A nanobody against the META domain-containing protein from Ideonella

An arginine in a loop was the landmark of this site on the META domain-containing protein from Ideonella. It lay just past a short strand of mostly nonpolar residues, with a second strand and a helix nearby. The binder was a 117-residue nanobody, numbered sequentially along its chain rather than by an antibody convention. Nothing was tested at the bench: all structures and effects on binding were computed.

Target sequence: MEHRPLRGTYWKVVELGGAKVAVSDRVQEPHLNFSASELRVSGSSGCNRLMGSFEHQGAALKFGPLAGTRMACLEPALASQEQQIFTQLQRVRSYRIHGDDLALLDATGQVSLKLQSVMLR

Starting nanobody: QVQLQESGGGLVQAGGSLRLSCAASGSNFSELSIGWYRQAPGKQRELVAVIFRDMTYYADSVKGRFTISRDNAKNTVYLQMDSLRPEDTAVYYCNAHVGLIGGPDYWGQGTQVTVSS

Predicted complex (target, then binder):
């Protein structure tokens, strides 16, 4: 089975802390892109864009400082989900990829986020 | 705590240029995420550009025309606006914050940009 590379792939967030993410036509789907050429991450929390750095060696993965845009997130469920995405990203310490599925793991090996690769977005 | 002072707005003909400045007071300027937002009358505030360290992000409507930059020695972020169009007319606001979660946002009072055809 061929696995998608971590870097250069569009990763849609599908689960957050064990619960499926809410999706709305009114905001961008939550996702991450790890740059193929730099240790930079970008993406969306839904209501806002995010950007920052990461450290990557083997299966070890840790986000550096992250920043984002400051657009109002008017739906309470999406605002709560946005905050949870930011919180869970800061806990990430490693990752595993199996086919099109990416799991970002905390220091205890529990899944903080699950993501799926999406063809050409 | 952070205080922001915008300047550089004004009236300009279409195709012209303006440079906005956002002077920040307070410590840790280099760790602030600073962005420009704009609001036309009767419309919601929209993103223009944001800078954090050496990373930038631009709204699609301004890519290639606007450039955000920072001068850490002057604690100032600039928005260079070239090839201005009448639809760029708005009040432009500077925003600063630390990190993605927690802590307050800081907003300036705004500076008016008016682009005449």
């Amino acid at each position: 089975m061929e696995h998608r590379p971590l870097r250069g792939t569009y990763w849609k967030v599908v689960e957050l802390g064990g619960a499926k993410v809410a999706v709305s036509d009114r905001v961008q789907e939550p996702h991450l892109n790890f740059s193929a050429s730099e240790l930079r991450v970008s993406g969306s929390s839904g209501c806002n864009r995010l950007m920052g750095s990461f450290e990557h060696q083997g299966a070890a993965l840790k986000f550096g400082p992250l920043a984002g845009t400051r657009m109002a997130c008017l739906e309470p469920a999406l605002a709560s989900q946005e905050q949870q995405i930011f919180t869970q990203l800061q806990r990430v310490r490693s990752y595993r990829i199996h086919g099109d599925d990416l799991a970002l793991l905390d220091a205890t090996g529990q899944v903080s986020l699950k993501l799926q690769s999406v063809m050409l977005r | 705590q952070v205080q922001l002072q915008e300047s550089g707005g004004g009236l300009v003909q279409a195709g012209g240029s303006l440079r906005l400045s956002c002077a920040a007071s307070g410590s840790n300027f280099s760790e602030l995420s600073i962005g420009w937002y704009r609001q036309a009358p009767g419309k919601q505030r929209e993103l223009v550009a944001v800078i954090f360290r050496d990373m930038t992000y631009y709204a699609d409507s301004v890519k290639g025309r606007f450039t955000i930059s920072r001068d850490n020695a002057k604690n100032t972020v600039y928005l260079q606006m070239d090839s201005l169009r009448p639809e760029d007319t708005a009040v432009y606001y500077c925003n600063a914050h630390v990190g993605l979660i927690g802590g307050p946002d800081y907003w300036g009072q705004g500076t008016q940009v008016t682009v005449s055809s």

At the start, that arginine, target R70, met the nanobody's framework residue Y37 and its third binding loop, CDR3, which also reached the target's helix at F86. CDR2 covered target R40, R49, M51 and P65. Each mutant was compared with the baseline, the best design up to that point.

1. F to Y at position 52 in CDR2, with L to G at position 100 in CDR3, reduced predicted binding. The ring at 52 traded target P65 for M51, and binder R53 also left P65. Glycine made backbone hydrogen bonds to target L66 and R70 but lacked the side chain that had covered L66, A67 and F86. Lost nonpolar contact may have mattered, though neither substitution could be blamed individually.

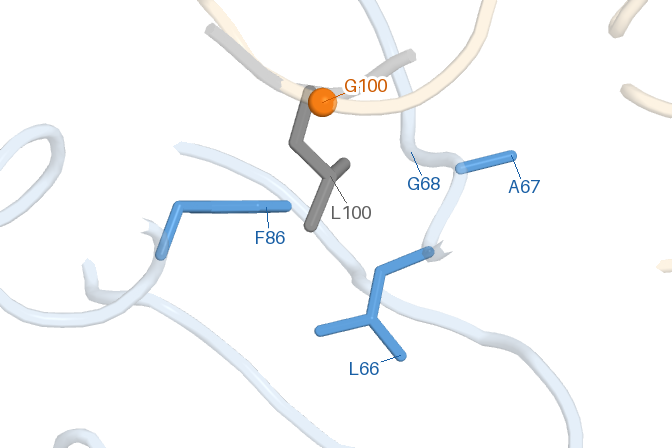
L to G at position 100 near target L66, A67 and F86, with the old side chain in gray, the new in orange and the target in blue. The close-ups each come from a single predicted structure, whose polar contacts are dashed; the text goes by what most predictions agree on, which may be fewer bonds.

2. V to A at position 98 in CDR3 left predicted binding essentially unchanged. Neither side chain kept steady contact with the target, so trimming it probably removed little of use. The baseline stayed.

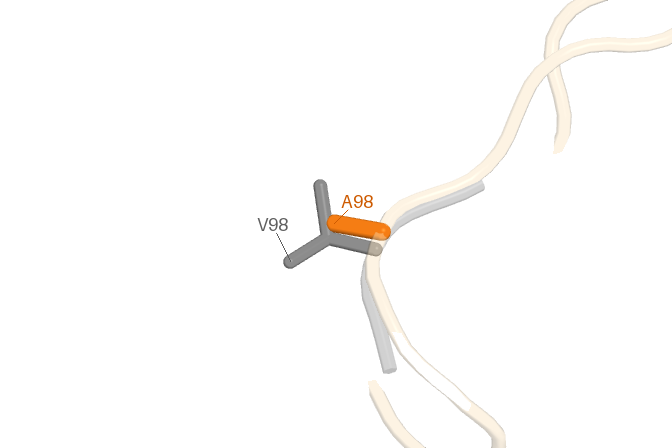
V to A at position 98, with no target residue close enough to draw.

3. H to E at position 97 and L to I at position 100, both in CDR3, made no clear difference in silico. Histidine had rested against target R70 and hydrogen-bonded to the G68 backbone; glutamate formed a salt bridge with R70 instead. Residue 100 shifted to target Q90, while binder I101 took over L66 and A67. The loop seemed to have swapped comparable contacts, and the mutant was not kept.

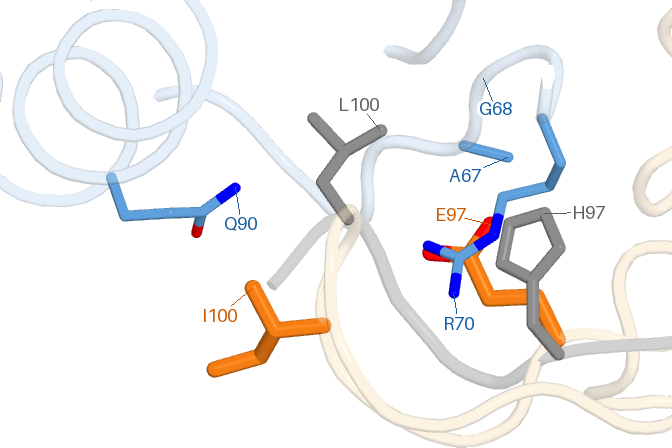
The substitutions at positions 97 and 100 near target G68, R70 and Q90, with the old binder laid onto the new pose.

4. Y to R at position 57 in CDR2 caused a large predicted loss. Tyrosine had lain against target R49, a favorable arrangement for an aromatic ring and a cation. Arginine there might have been repelled, but the mutant could not be placed confidently on the target, so this explanation remained tentative.

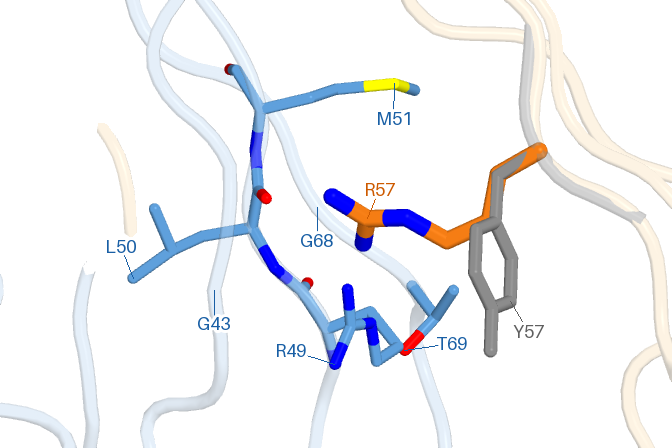
Y to R at position 57 near target R49 and M51, with the mutant laid onto the earlier design's pose.

5. With V to Q at position 50 and M to I at position 55, both in CDR2, predicted affinity held roughly steady. Glutamine kept valine's contact with target M51 and reached T69 too. Isoleucine covered target R40, M51 and G52 as methionine had, suggesting that another aliphatic side chain could serve. The baseline was retained.

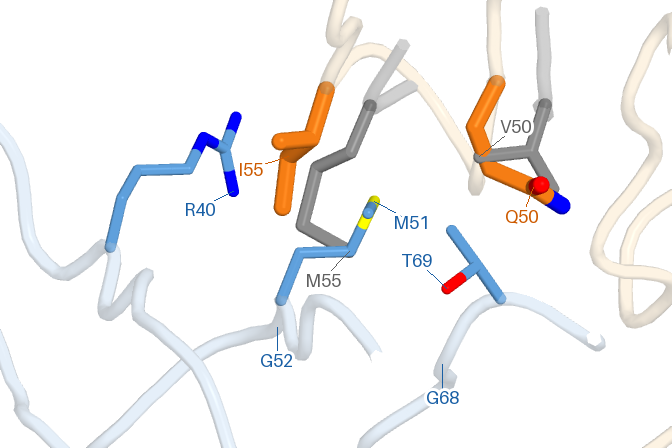
The substitutions at positions 50 and 55 beside target R40, M51, G52 and T69.

6. The mutant combining M to Y at position 55 and L to I at position 100 underperformed in silico. Tyrosine still touched target R40, M51 and G52, and this time isoleucine kept leucine's partners, including F86. The contacts therefore did not explain the loss.

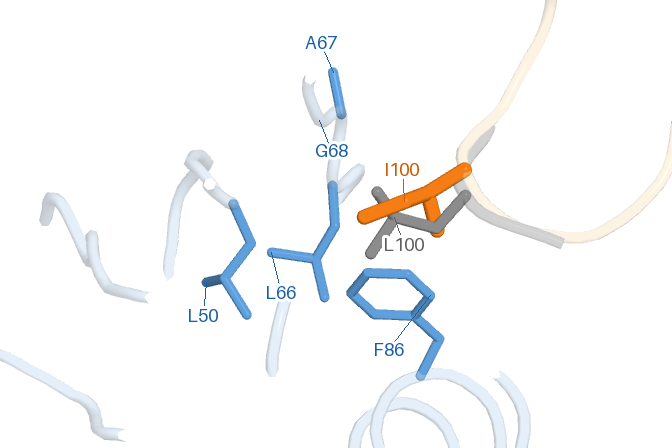
L to I at position 100 beside target L66, A67 and F86.

7. F to I at position 52 sharply decreased predicted affinity. Isoleucine touched target M51 and A67 but no longer reached P65, and binder R53 lost P65 as well. Aromatic rings stack well against proline, and a shorter, branched side chain probably could not span this surface.

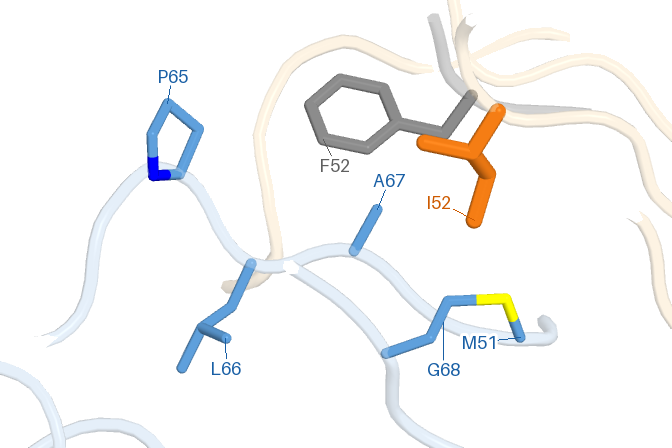
F to I at position 52 among target M51, P65 and A67.

8. S to M at position 33 in CDR1 and N to H at position 95, at the base of CDR3, improved predicted binding. Serine had only grazed target A67 and G68, whereas methionine settled against both and against M51. Histidine leaned on target R70, which asparagine had hardly reached. Binder F52 also gained target G52 and L66, although binder V50 lost M51. Both larger side chains plausibly filled empty space, and the pair entered the baseline together.

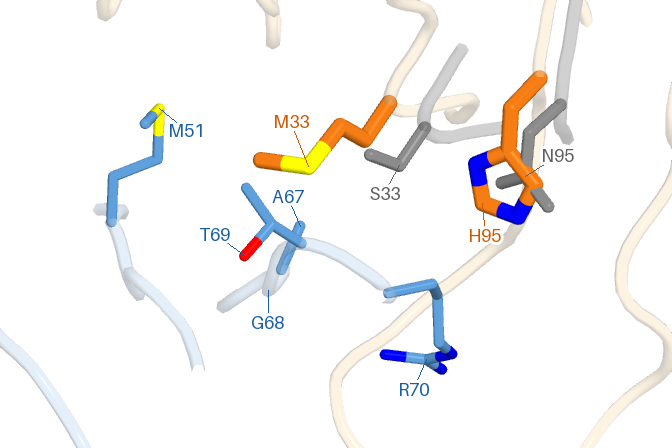
The substitutions at positions 33 and 95 facing target M51, A67, G68 and R70.

9. D to N at position 54 in CDR2, with G to D at position 99 in CDR3, greatly reduced predicted binding. Neutral asparagine gave up the salt bridge to target R40. Aspartate at 99 hydrogen-bonded to target R70 through the backbone, but neighboring binder L100 lost its backbone bond to target L66. The missing charge, the loss of glycine's flexibility, or both could have been responsible.

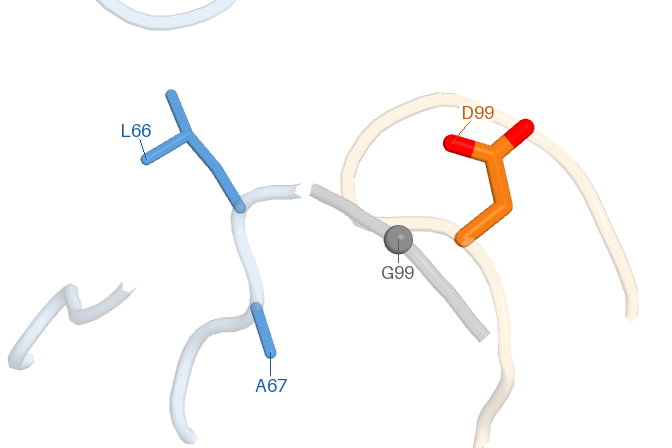
G to D at position 99 near target L66 and A67.

10. After M to F at position 55, predicted affinity decreased. The ring met the same target residues, R40, M51 and G52, while binder F52 lost its contact with target G52. Together with mutant 6, this suggested that a bulky ring fitted here less well than an aliphatic chain, perhaps by crowding its neighbor.

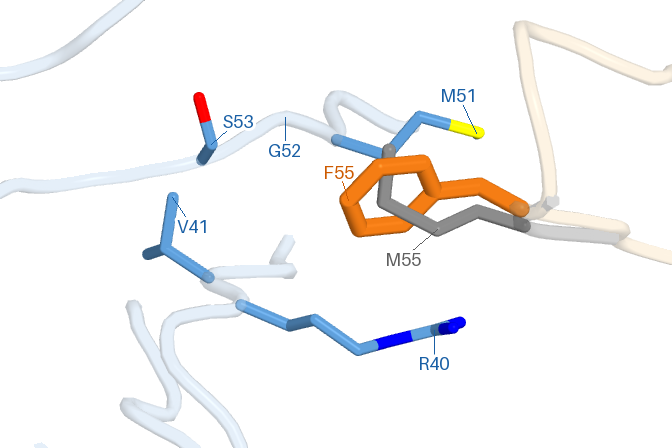
M to F at position 55 against target R40, M51 and G52.

11. F to Y at position 52 and R to L at position 53, both in CDR2, gave a predicted gain and formed the new baseline. Tyrosine kept target M51, G52 and A67, and replaced packing on P65 and L66 with a hydrogen bond to the P65 backbone. Residue 53 moved from target P65 to G52 and shed a positive charge near R40. Binder D54 came close to the like-charged target E38, evidently a tolerable cost. Tyrosine had made no such hydrogen bond in mutant 1, so its value may have depended on its surroundings.

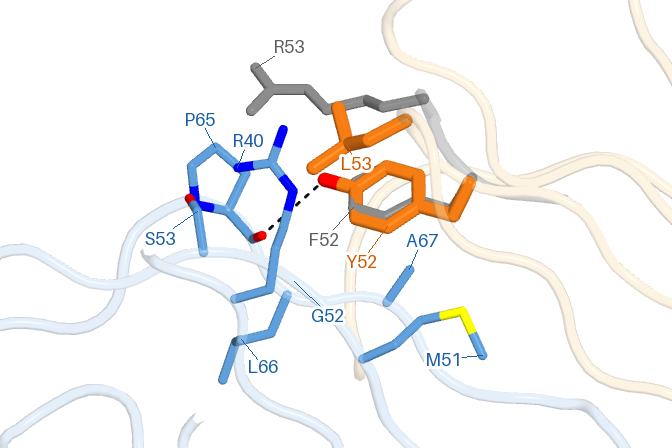
The substitutions at positions 52 and 53 near target R40, G52 and P65.

12. H to G at position 97 outperformed the baseline in silico and was carried forward. This was counterintuitive, because histidine's hydrogen bonds to target G68 and R70 vanished. However, binder V98 gained a backbone hydrogen bond to R70, binder M33 reached target T69, and binder Y57 reached target M51. Removing the side chain probably let the surrounding residues settle closer.

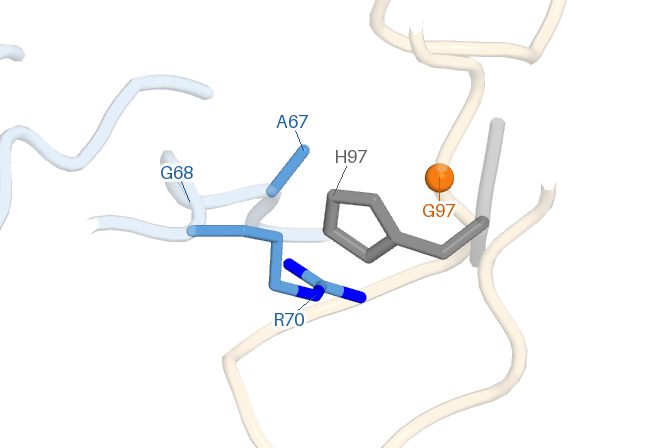
H to G at position 97 beside target A67, G68 and R70.

13. Y to I at position 52, with G to Q at position 103 in CDR3, brought a steep predicted loss. Isoleucine kept only target M51, and glutamine made no lasting contact where glycine had brushed R70. Backbone bonds from binder V98 to target R70 and from binder G99 to target G68 also disappeared. The result echoed mutant 7, though glutamine may have contributed.

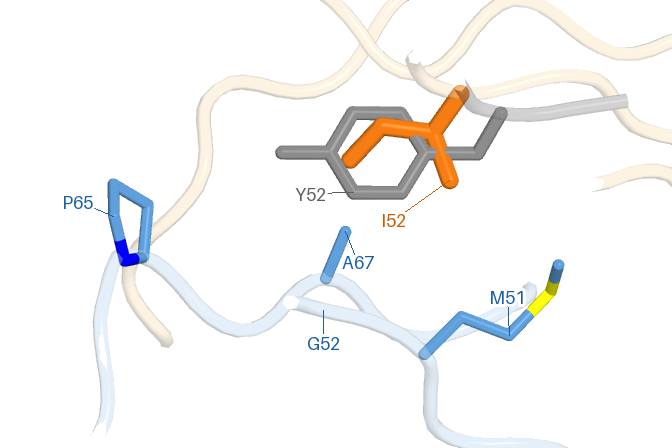
Y to I at position 52 near target M51, G52, P65 and A67.

14. V to A at position 98 and L to G at position 100 left predicted binding about the same, so the baseline stood. Binder residues 98 and 99 lost backbone bonds to the target, and leucine's packing on F86 disappeared. Possibly in compensation, G100 bonded to the target's L66 backbone and binder W107 reached R70. Leucine at 100 thus seemed dispensable in this setting.

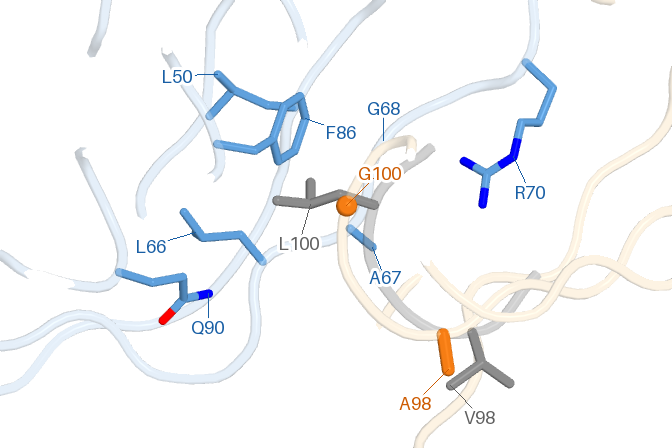
The substitutions at positions 98 and 100 near target L66, R70 and F86.

15. D to Y at position 54 and Y to N at position 57 lowered predicted affinity. Position 54 escaped target E38 but forfeited its salt bridge with R40. Asparagine at 57 hydrogen-bonded to target R49 yet lost M51. Binder L47 and Y58 also engaged R49, but these additions apparently did not make up for the missing charge and ring.

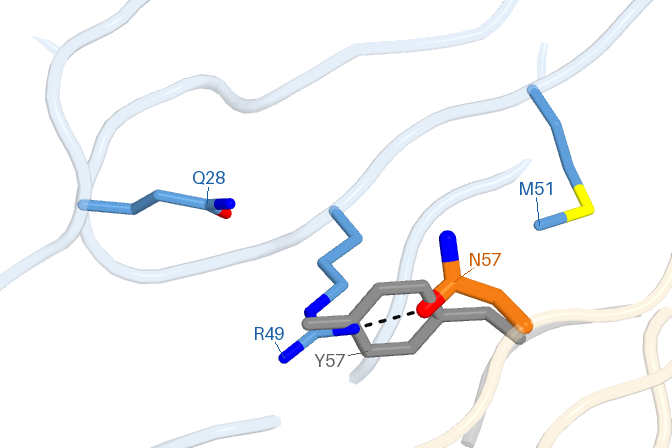
Y to N at position 57 beside target R49 and M51.

16. Predicted binding fell heavily with M to G at position 33 and Y to F at position 52. Glycine abandoned methionine's packing on target M51, A67, G68 and T69, and CDR3 lost backbone bonds to G68 and R70. Phenylalanine still packed broadly but could not hydrogen-bond to target P65. Since earlier baselines had carried phenylalanine, the gap at 33 was the likelier cause, though it was not tested alone.

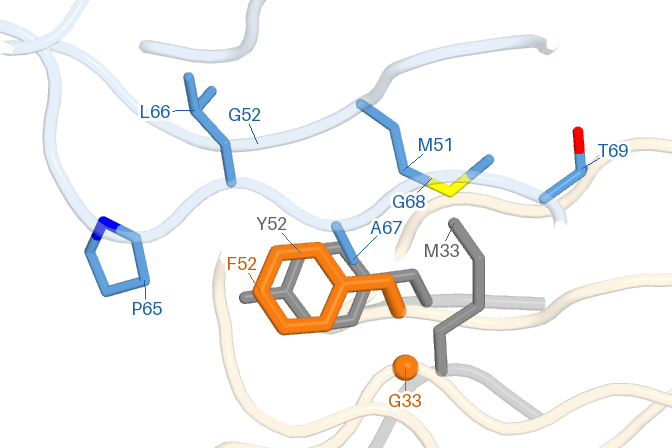
The substitutions at positions 33 and 52 over target M51, P65, A67 and T69.

17. V to I at position 50 underperformed the baseline in silico. Isoleucine kept target T69 and added M51, so the contacts offered no clear reason. Glutamine had been tolerated here in mutant 5, before M33 was introduced, so crowding with that methionine was one possibility.

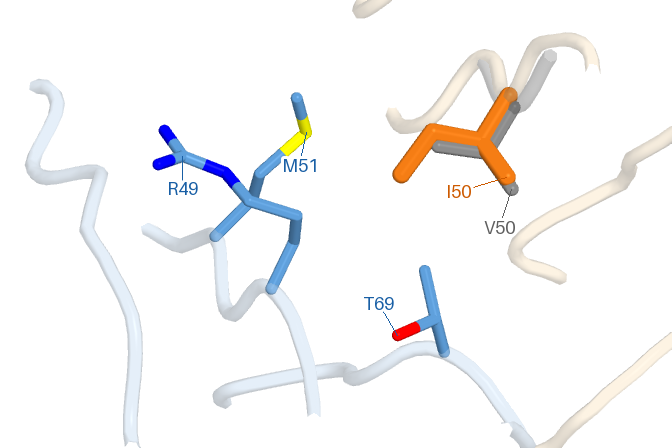
V to I at position 50 near target M51 and T69.

The best design was mutant 12, which far outperformed the starting nanobody in silico and had a confidently modelled interface. It carried S to M at position 33, F to Y at 52, R to L at 53, N to H at 95 and H to G at 97.

Final nanobody: QVQLQESGGGLVQAGGSLRLSCAASGSNFSELMIGWYRQAPGKQRELVAVIYLDMTYYADSVKGRFTISRDNAKNTVYLQMDSLRPEDTAVYYCHAGVGLIGGPDYWGQGTQVTVSS

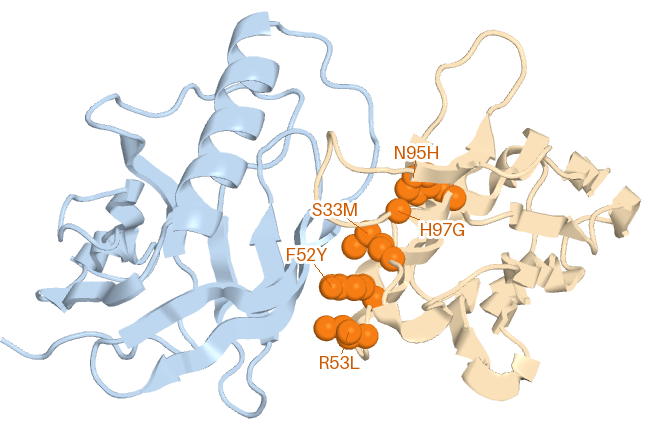
The whole final complex, with the target in pale blue, the binder in pale orange and side chains that differ from the start as orange spheres.

For this target, the predictions favored a binder that surrounded R70 and covered the surface from M51 to T69. Target R70 was held by binder Y37, H95 and the CDR3 backbone, with glycine preferred over histidine at 97. The adjoining surface suited methionine at 33, valine at 50, an aromatic ring at 52 (best as tyrosine alongside leucine at 53) and an aliphatic side chain at 55. Binder D54 supplied a negative charge for target R40, and binder Y57 a ring for target R49. Binder L100 and I101 covered target F86, although position 100 was sometimes forgiving.

The predictions argued against isoleucine at 50 or 52, rings at 55 and, with less certainty about the pose, arginine at 57. Removing the charge at 54, stripping the side chain at 33 and replacing glycine at 99 also looked unfavorable, though each was seen only alongside another substitution.